Q: The target is a bacterial MoaD family protein, with this sequence: MTVKYFGDIRPLVGGRKAEEWRQPEPEVRSLLKALGKRHPALENRLWEGDQLSSTMIILVNGRSIDFLNGIKTSLQPDDLVDVFPVEAGG

The starting binder is a nanobody: DVQLVESGGGLVQAGGSLRVSCAASGRTGGILLMGWFRQAPGKEREFVAAILWILGSTYYADSVKGRFTISRDSAKNTVYLQMNSLKPEDTAVYYCAASLTFFEERVGEIGFYDYWGQGTQVTVSS

Modelled complex:
Amino acid sequence: MTVKYFGDIRPLVGGRKAEEWRQPEPEVRSLLKALGKRHPALENRLWEGDQLSSTMIILVNGRSIDFLNGIKTSLQPDDLVDVFPVEAGG
Amino acid sequence: DVQLVESGGGLVQAGGSLRVSCAASGRTGGILLMGWFRQAPGKEREFVAAILWILGSTYYADSVKGRFTISRDSAKNTVYLQMNSLKPEDTAVYYCAASLTFFEERVGEIGFYDYWGQGTQVTVSS
């Protein structure tokens, strides 16, 4: 699957705009946990306890997971996942 | 559901300026992208500009870059298109559009927009 990074997330992943994720991840939750392991600077941005931080917006195939199944949203090997920050100003 | 209402269209002389607005109402929380398309008589509807709601990133058709500015007012759920240095070829009905979907490489594609306004006429006289 392809993971894309936007805004001030990019510095937290070494300046990457995208990366290919070749390992099977059944759900958004497992993908995000794996991304935090690979990119330790991203970890604290992703999580507020056991929940996705309110400072993060995640898209799967262009749609917000808030309108899917949240962090339990199922993933397929060819899915596109976008990782956005909540924008701090206008 | 989402309703989009355009305003601010009118008649303006070439070289002039005009600002059109689009107010979104209803269930707006899922909107990721808002933008403007235009349709001149006898032509297909074409992309003008878009703004990514959550980051404020802007996208423009080449024909309007440097002349048109898209902006937003998050408190009013409103997008604006400031059109400067207007030319007769800018004459068209301008349509506001909103999308629940975002693919950065496809922001200019009409098929990815879920909601449309009724349009506002902009006429640029020579």

How does it sit?

A: The structures and binding effects described here are computed, not measured. Numbering runs sequentially along each chain, without an antibody scheme.

The binder covers hydrophobic strand residues and neighbouring loops. Its CDR1 Leu32 rests on target Leu59. In CDR2, Leu52, Ile54 and Leu55 gather around target Phe84, with Ile54 also reaching Ile57 and Leu55 reaching Pro85. In CDR3, Thr101 meets target Gly62, Phe102 lies against Phe6, Leu59 and Phe84, and Phe103 against Asn61, Gly62 and Leu80. Framework Arg72 forms a salt bridge with target Glu87.

Q: What does p.Phe102Asn + p.Phe103Asn do to the binder?

A: Predicted binding is much weaker, with no reliable placement on the target. Both rings covered hydrophobic surface, and Phe102 also made a backbone-to-backbone hydrogen bond with target Gly62. Small, polar asparagines probably cannot replace that cover.

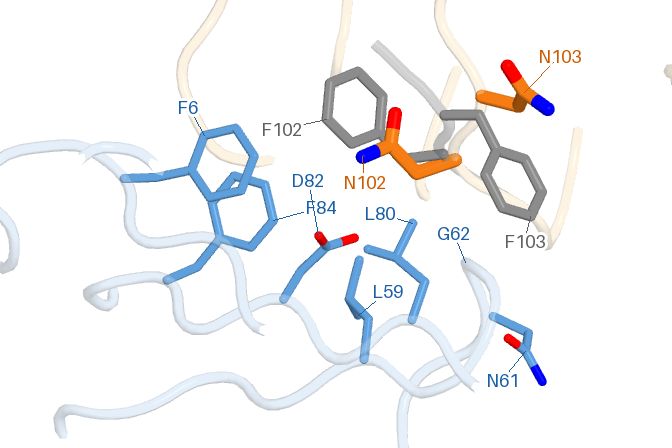
The swaps p.Phe102Asn + p.Phe103Asn near target Phe6, Leu59, Leu80 and Phe84, with old side chains gray, new ones orange and target residues blue. The close-ups each come from a single predicted structure, whose polar contacts are dashed; the description keeps to bonds found in a majority of the models.

Q: And p.Phe102Met + p.Glu105Gln?

A: This design comes out far behind the start in the prediction, and its position is uncertain. Binder Glu105 had no stable contact, so suspicion falls on the lost ring. Methionine is hydrophobic but lacks a flat face to set against the target's phenylalanines.

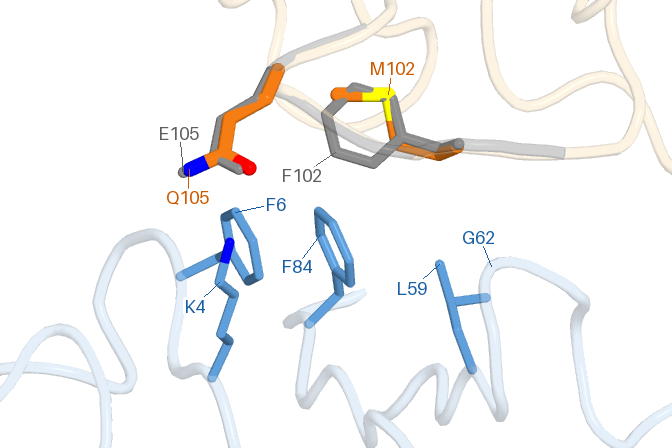
The swaps p.Phe102Met + p.Glu105Gln, with target Lys4, Phe6, Leu59 and Phe84.

Q: How about p.Leu32Gly + p.Phe102Met?

A: Again, predicted binding is much weaker and the model cannot settle on a complex. Both original side chains touched target Leu59, so the pair plausibly leaves it poorly covered from either side.

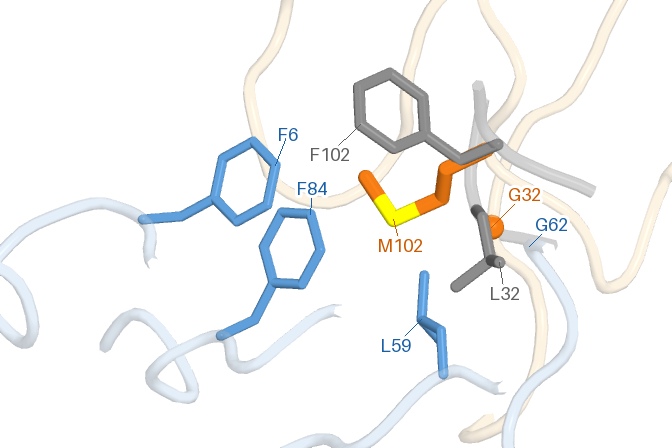
The swaps p.Leu32Gly + p.Phe102Met beside target Phe6, Leu59 and Phe84.

Q: What happens with p.Gly30Pro + p.Glu105Asp?

A: It comes out ahead of the start in the prediction and becomes the working design. In CDR1, Gly30 only grazed target Phe67, whereas proline sits against it. Proline suits an aromatic face and may also steady the loop. Binder residue 105 has no lasting contact either way, making proline the likelier contributor, though it is not isolated.

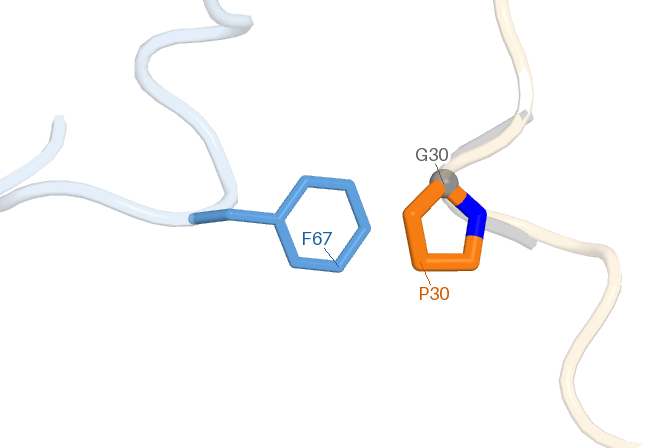
The swap p.Gly30Pro beside target Phe67.

Q: From there, p.Pro30Val + p.Phe102Thr?

A: Predicted binding falls far below that of the working design, with no dependable arrangement. The swaps remove the proline on target Phe67 and the ring on Phe6, Leu59 and Phe84. Threonine seems too small and polar for that patch, which leaves valine hard to judge.

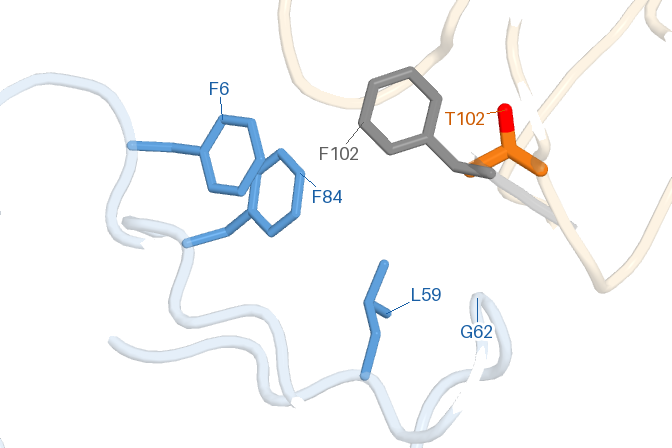
The swap p.Phe102Thr among target Phe6, Leu59 and Phe84.

Q: What about p.Leu55Tyr + p.Phe102Gln?

A: The prediction puts it far behind and cannot place it securely. In the working design, Leu55 touches target Phe6, Phe84, Pro85 and Glu87. Tyrosine might crowd that spot, but putting a polar amide at binder position 102 could explain the loss by itself.

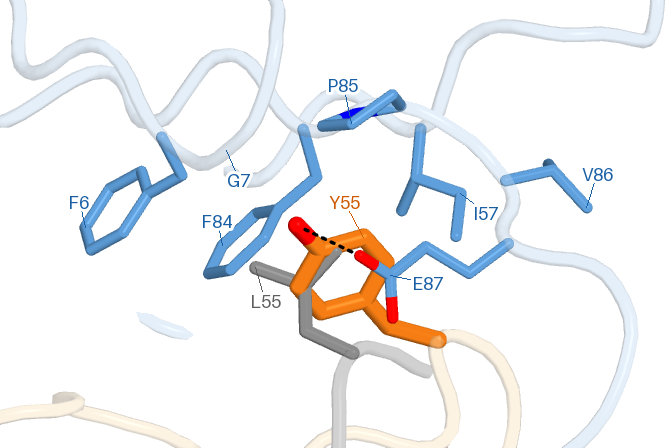
The swap p.Leu55Tyr near target Phe6, Phe84, Pro85 and Glu87.

Q: And p.Leu32Ile + p.Phe102Gln + p.Phe103Leu?

A: Predicted binding is much weaker, without a trustworthy complex. Isoleucine and leucine stay hydrophobic but change the shapes offered to target Leu59 and Leu80. Since the Phe102 ring goes too, this says little about those milder swaps.

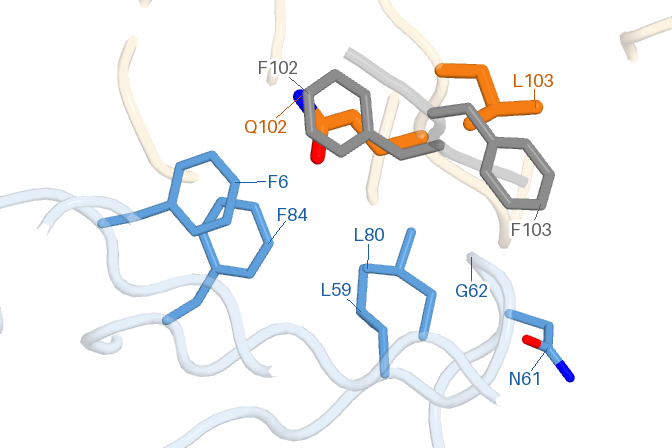
The swaps p.Phe102Gln + p.Phe103Leu, with target Phe6, Leu59, Leu80 and Phe84.

Q: How does p.Pro30Gly + p.Leu55Gly + p.Thr101Gln fare?

A: It lands far behind in the prediction, with its placement unresolved. The glycines remove side chains from target Phe67 and the Phe84 region, and may loosen CDR1 and CDR2 together. The effect of replacing Thr101, which lay against target Gly62, cannot be separated out.

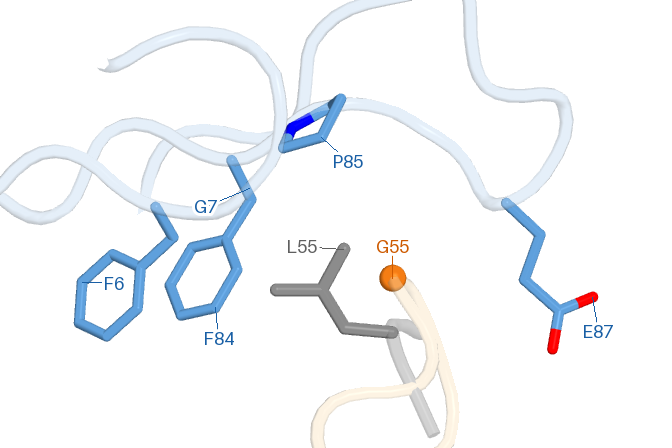
The swap p.Leu55Gly near target Phe6, Phe84, Pro85 and Glu87.

Q: What of p.Leu55Ile + p.Thr101Pro?

A: Predicted binding is weaker. Ile55 keeps target Phe84 but loses Phe6, Pro85 and Glu87. Pro101 retains target Gly62 and adds Arg63, yet proline restricts the backbone just before the hydrogen-bonding Phe102. Either change could be the cost.

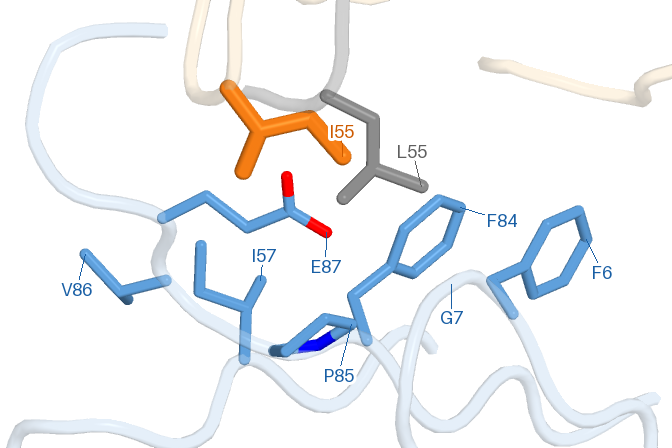
The swap p.Leu55Ile, with target Phe6, Phe84, Pro85 and Glu87.

Q: And p.Thr101Arg + p.Phe102Glu?

A: The design comes out far behind in the prediction and finds no convincing position. Glutamate would bring a charge onto the target's hydrophobic patch, while arginine, replacing the threonine on Gly62, would approach positively charged Arg63. Both look unfavourable.

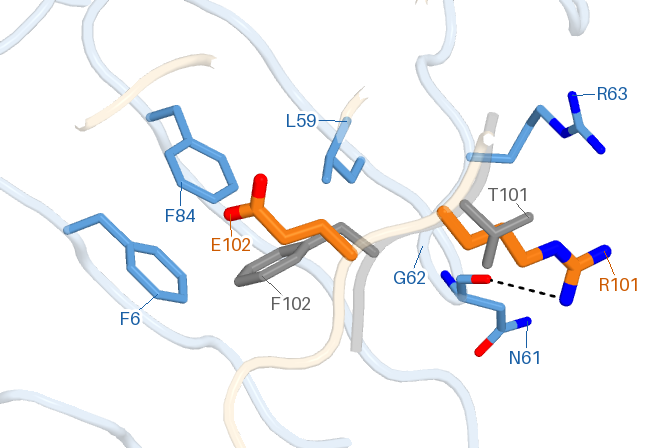
The swaps p.Thr101Arg + p.Phe102Glu near target Phe6, Leu59, Gly62, Arg63 and Phe84.

Q: What does p.Leu55Asn + p.Leu100Glu + p.Thr101Gln give?

A: Predicted binding is stronger, and this becomes the working design. Binder Leu100 hydrogen-bonded to target Arg63 through its backbone; Glu100 forms a salt bridge with it. Gln101 keeps Gly62, adds Arg63 and hydrogen-bonds to the backbone of target Asn61. Asn55 merely brushes target Phe84 and Glu87, so better polar pairing with the loop may outweigh the packing leucine supplied. No single swap can take the credit.

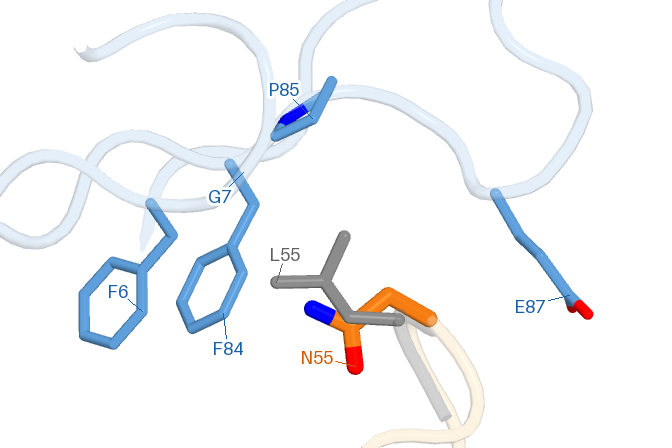
The swap p.Leu55Asn beside target Phe84, Pro85 and Glu87.

Q: Then p.Asp105Glu + p.Asp114Asn?

A: It comes out about level in the prediction, so the working design stays. Neither CDR3 position holds a steady target contact before or after, which fits the lack of change.

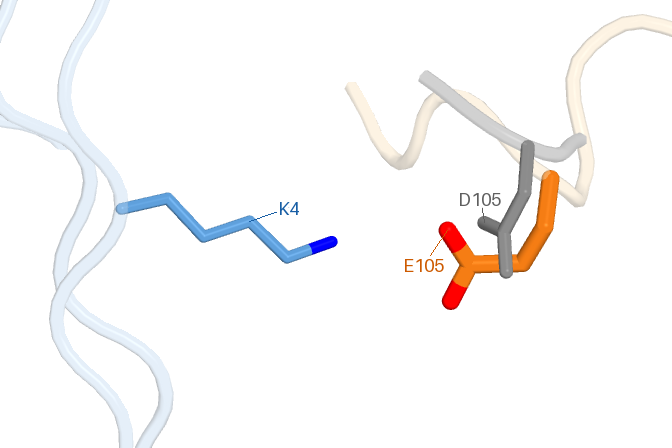
The swap p.Asp105Glu, with target Lys4.

Q: How about p.Pro30Gly + p.Phe102Trp?

A: Predicted binding is much weaker. Trp102 keeps target Phe6, Phe84 and the backbone bond to Gly62, but loses Leu59. Gly30 only skims target Phe67. An aromatic ring seems able to preserve the arrangement, though the bulkier one may fit less well, and the lost proline could share the blame.

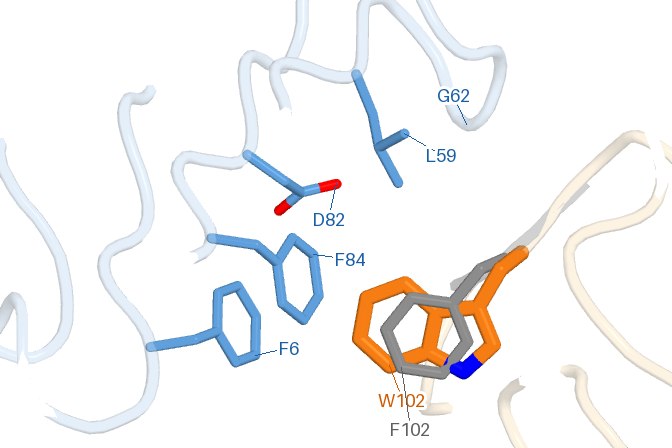
The swap p.Phe102Trp among target Phe6, Leu59, Gly62 and Phe84.

Q: And p.Asn55Arg + p.Glu100Tyr + p.Gln101Thr?

A: This falls far behind in the prediction. Arg55 gains firmer contact with target Phe84, but Tyr100 only rests against Arg63, giving up the salt bridge. Thr101 keeps Gly62 and hydrogen-bonds to Arg63 in place of the Asn61 backbone. The new contacts apparently do not repay the lost ones.

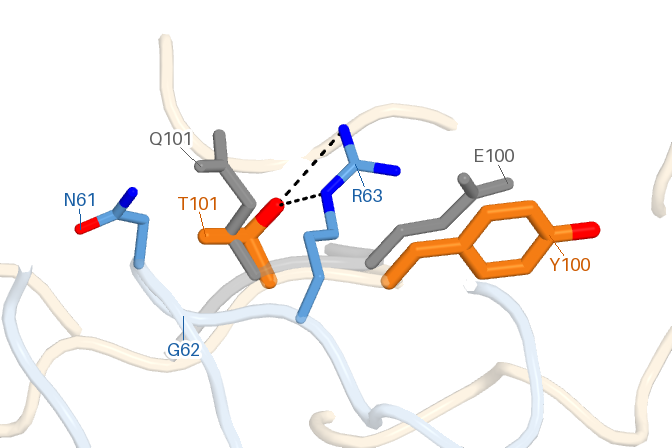
The swaps p.Glu100Tyr + p.Gln101Thr beside target Asn61, Gly62 and Arg63.

Q: What happens with p.Phe112Leu + p.Asp114Asn?

A: Predicted binding is much stronger, making this the working design. Neither CDR3 position touches the target consistently, before or after, so contacts do not explain the gain. A change in how the loop folds is one possibility. Asn114 appeared earlier in a pair that made no difference, which hints at Leu112 without isolating it.

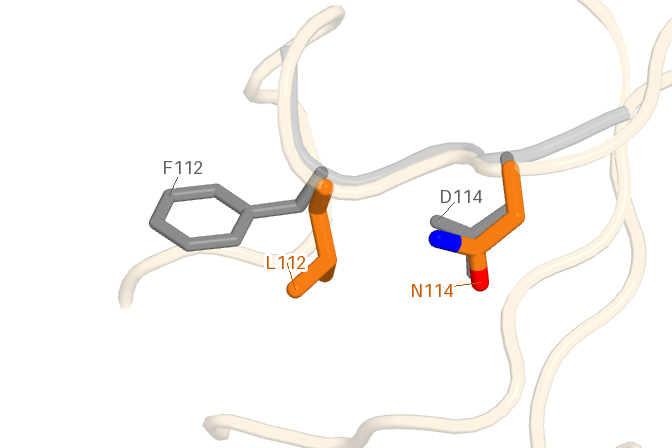
The swaps p.Phe112Leu + p.Asp114Asn, with no target residue close enough to draw.

Q: What about p.Gly29Val + p.Glu100Asp + p.Gln101Thr?

A: In the prediction it comes out far behind. Val29 loses glycine's faint contact with target Phe67. Asp100 keeps the salt bridge to Arg63, but Thr101 touches only Gly62, dropping Arg63 and the Asn61 hydrogen bond. The charge pair alone seems insufficient; glutamine's reach may matter, as may glycine's flexibility in CDR1.

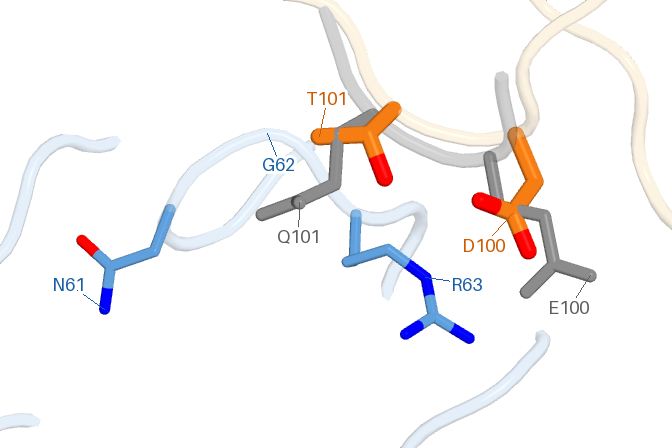
The swaps p.Glu100Asp + p.Gln101Thr near target Asn61, Gly62 and Arg63.

Q: And p.Leu32Gly + p.Glu104Trp?

A: Predicted binding is much weaker, and no reliable complex emerges. Glycine removes the side chain on target Leu59. Binder Glu104 lightly touched target Lys4 and Phe6, and tryptophan both adds bulk and removes a negative charge near the lysine. Either swap could be responsible.

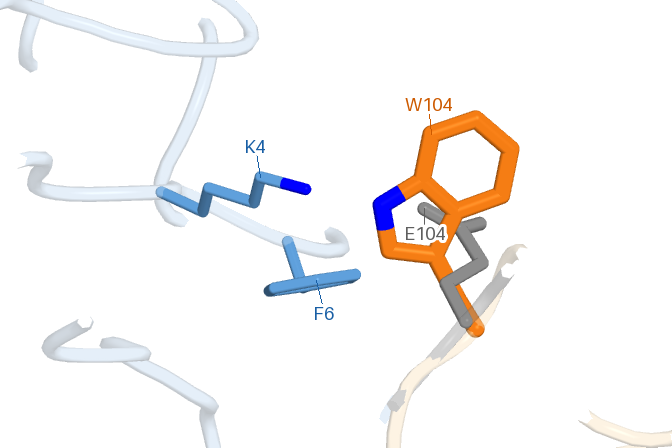
The swap p.Glu104Trp beside target Lys4 and Phe6.

Q: Which design is best overall?

A: The one carrying p.Gly30Pro + p.Leu55Asn + p.Leu100Glu + p.Thr101Gln + p.Glu105Asp + p.Phe112Leu + p.Asp114Asn. It comes out far ahead of the start in the prediction, with a confidently modelled interface.

Its sequence is: DVQLVESGGGLVQAGGSLRVSCAASGRTGPILLMGWFRQAPGKEREFVAAILWINGSTYYADSVKGRFTISRDSAKNTVYLQMNSLKPEDTAVYYCAASEQFFEDRVGEIGLYNYWGQGTQVTVSS

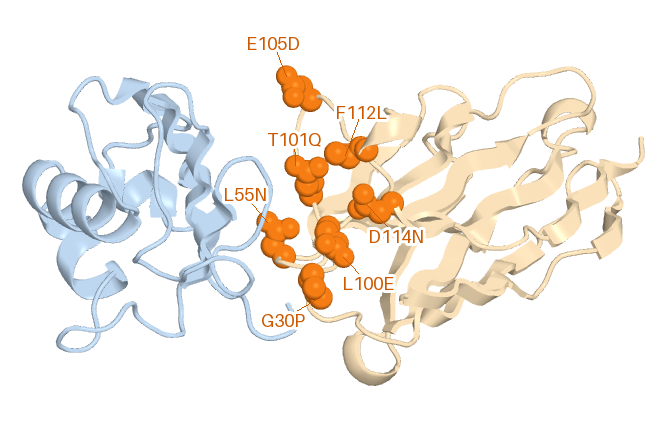
The whole final complex, with the target pale blue, the binder pale orange and side chains that differ from the start as orange spheres.

Q: What does this target want from a binder?

A: The predictions favor a hydrophobic centre with matched polar contacts beside it. Binder Phe102 covers target Phe6, Leu59 and Phe84 while its backbone bonds to Gly62. Around it, Leu32 meets target Leu59, Leu52 and Ile54 meet Phe84, and Phe103 reaches Leu80 and the adjacent loop.

At the edges, they favor Pro30 against target Phe67, an acidic residue at 100 for Arg63, and glutamine at 101 to reach the Asn61 backbone. Binder position 55 can be polar, with Asn55 ending up against target Glu87. Leu112 with Asn114 is favored without direct contact.

They argue against replacing Phe102, especially with polar or charged residues, and against glycine at 30 or 32 or a return to threonine at 101. Because the swaps came in groups, each of these preferences remains an inference.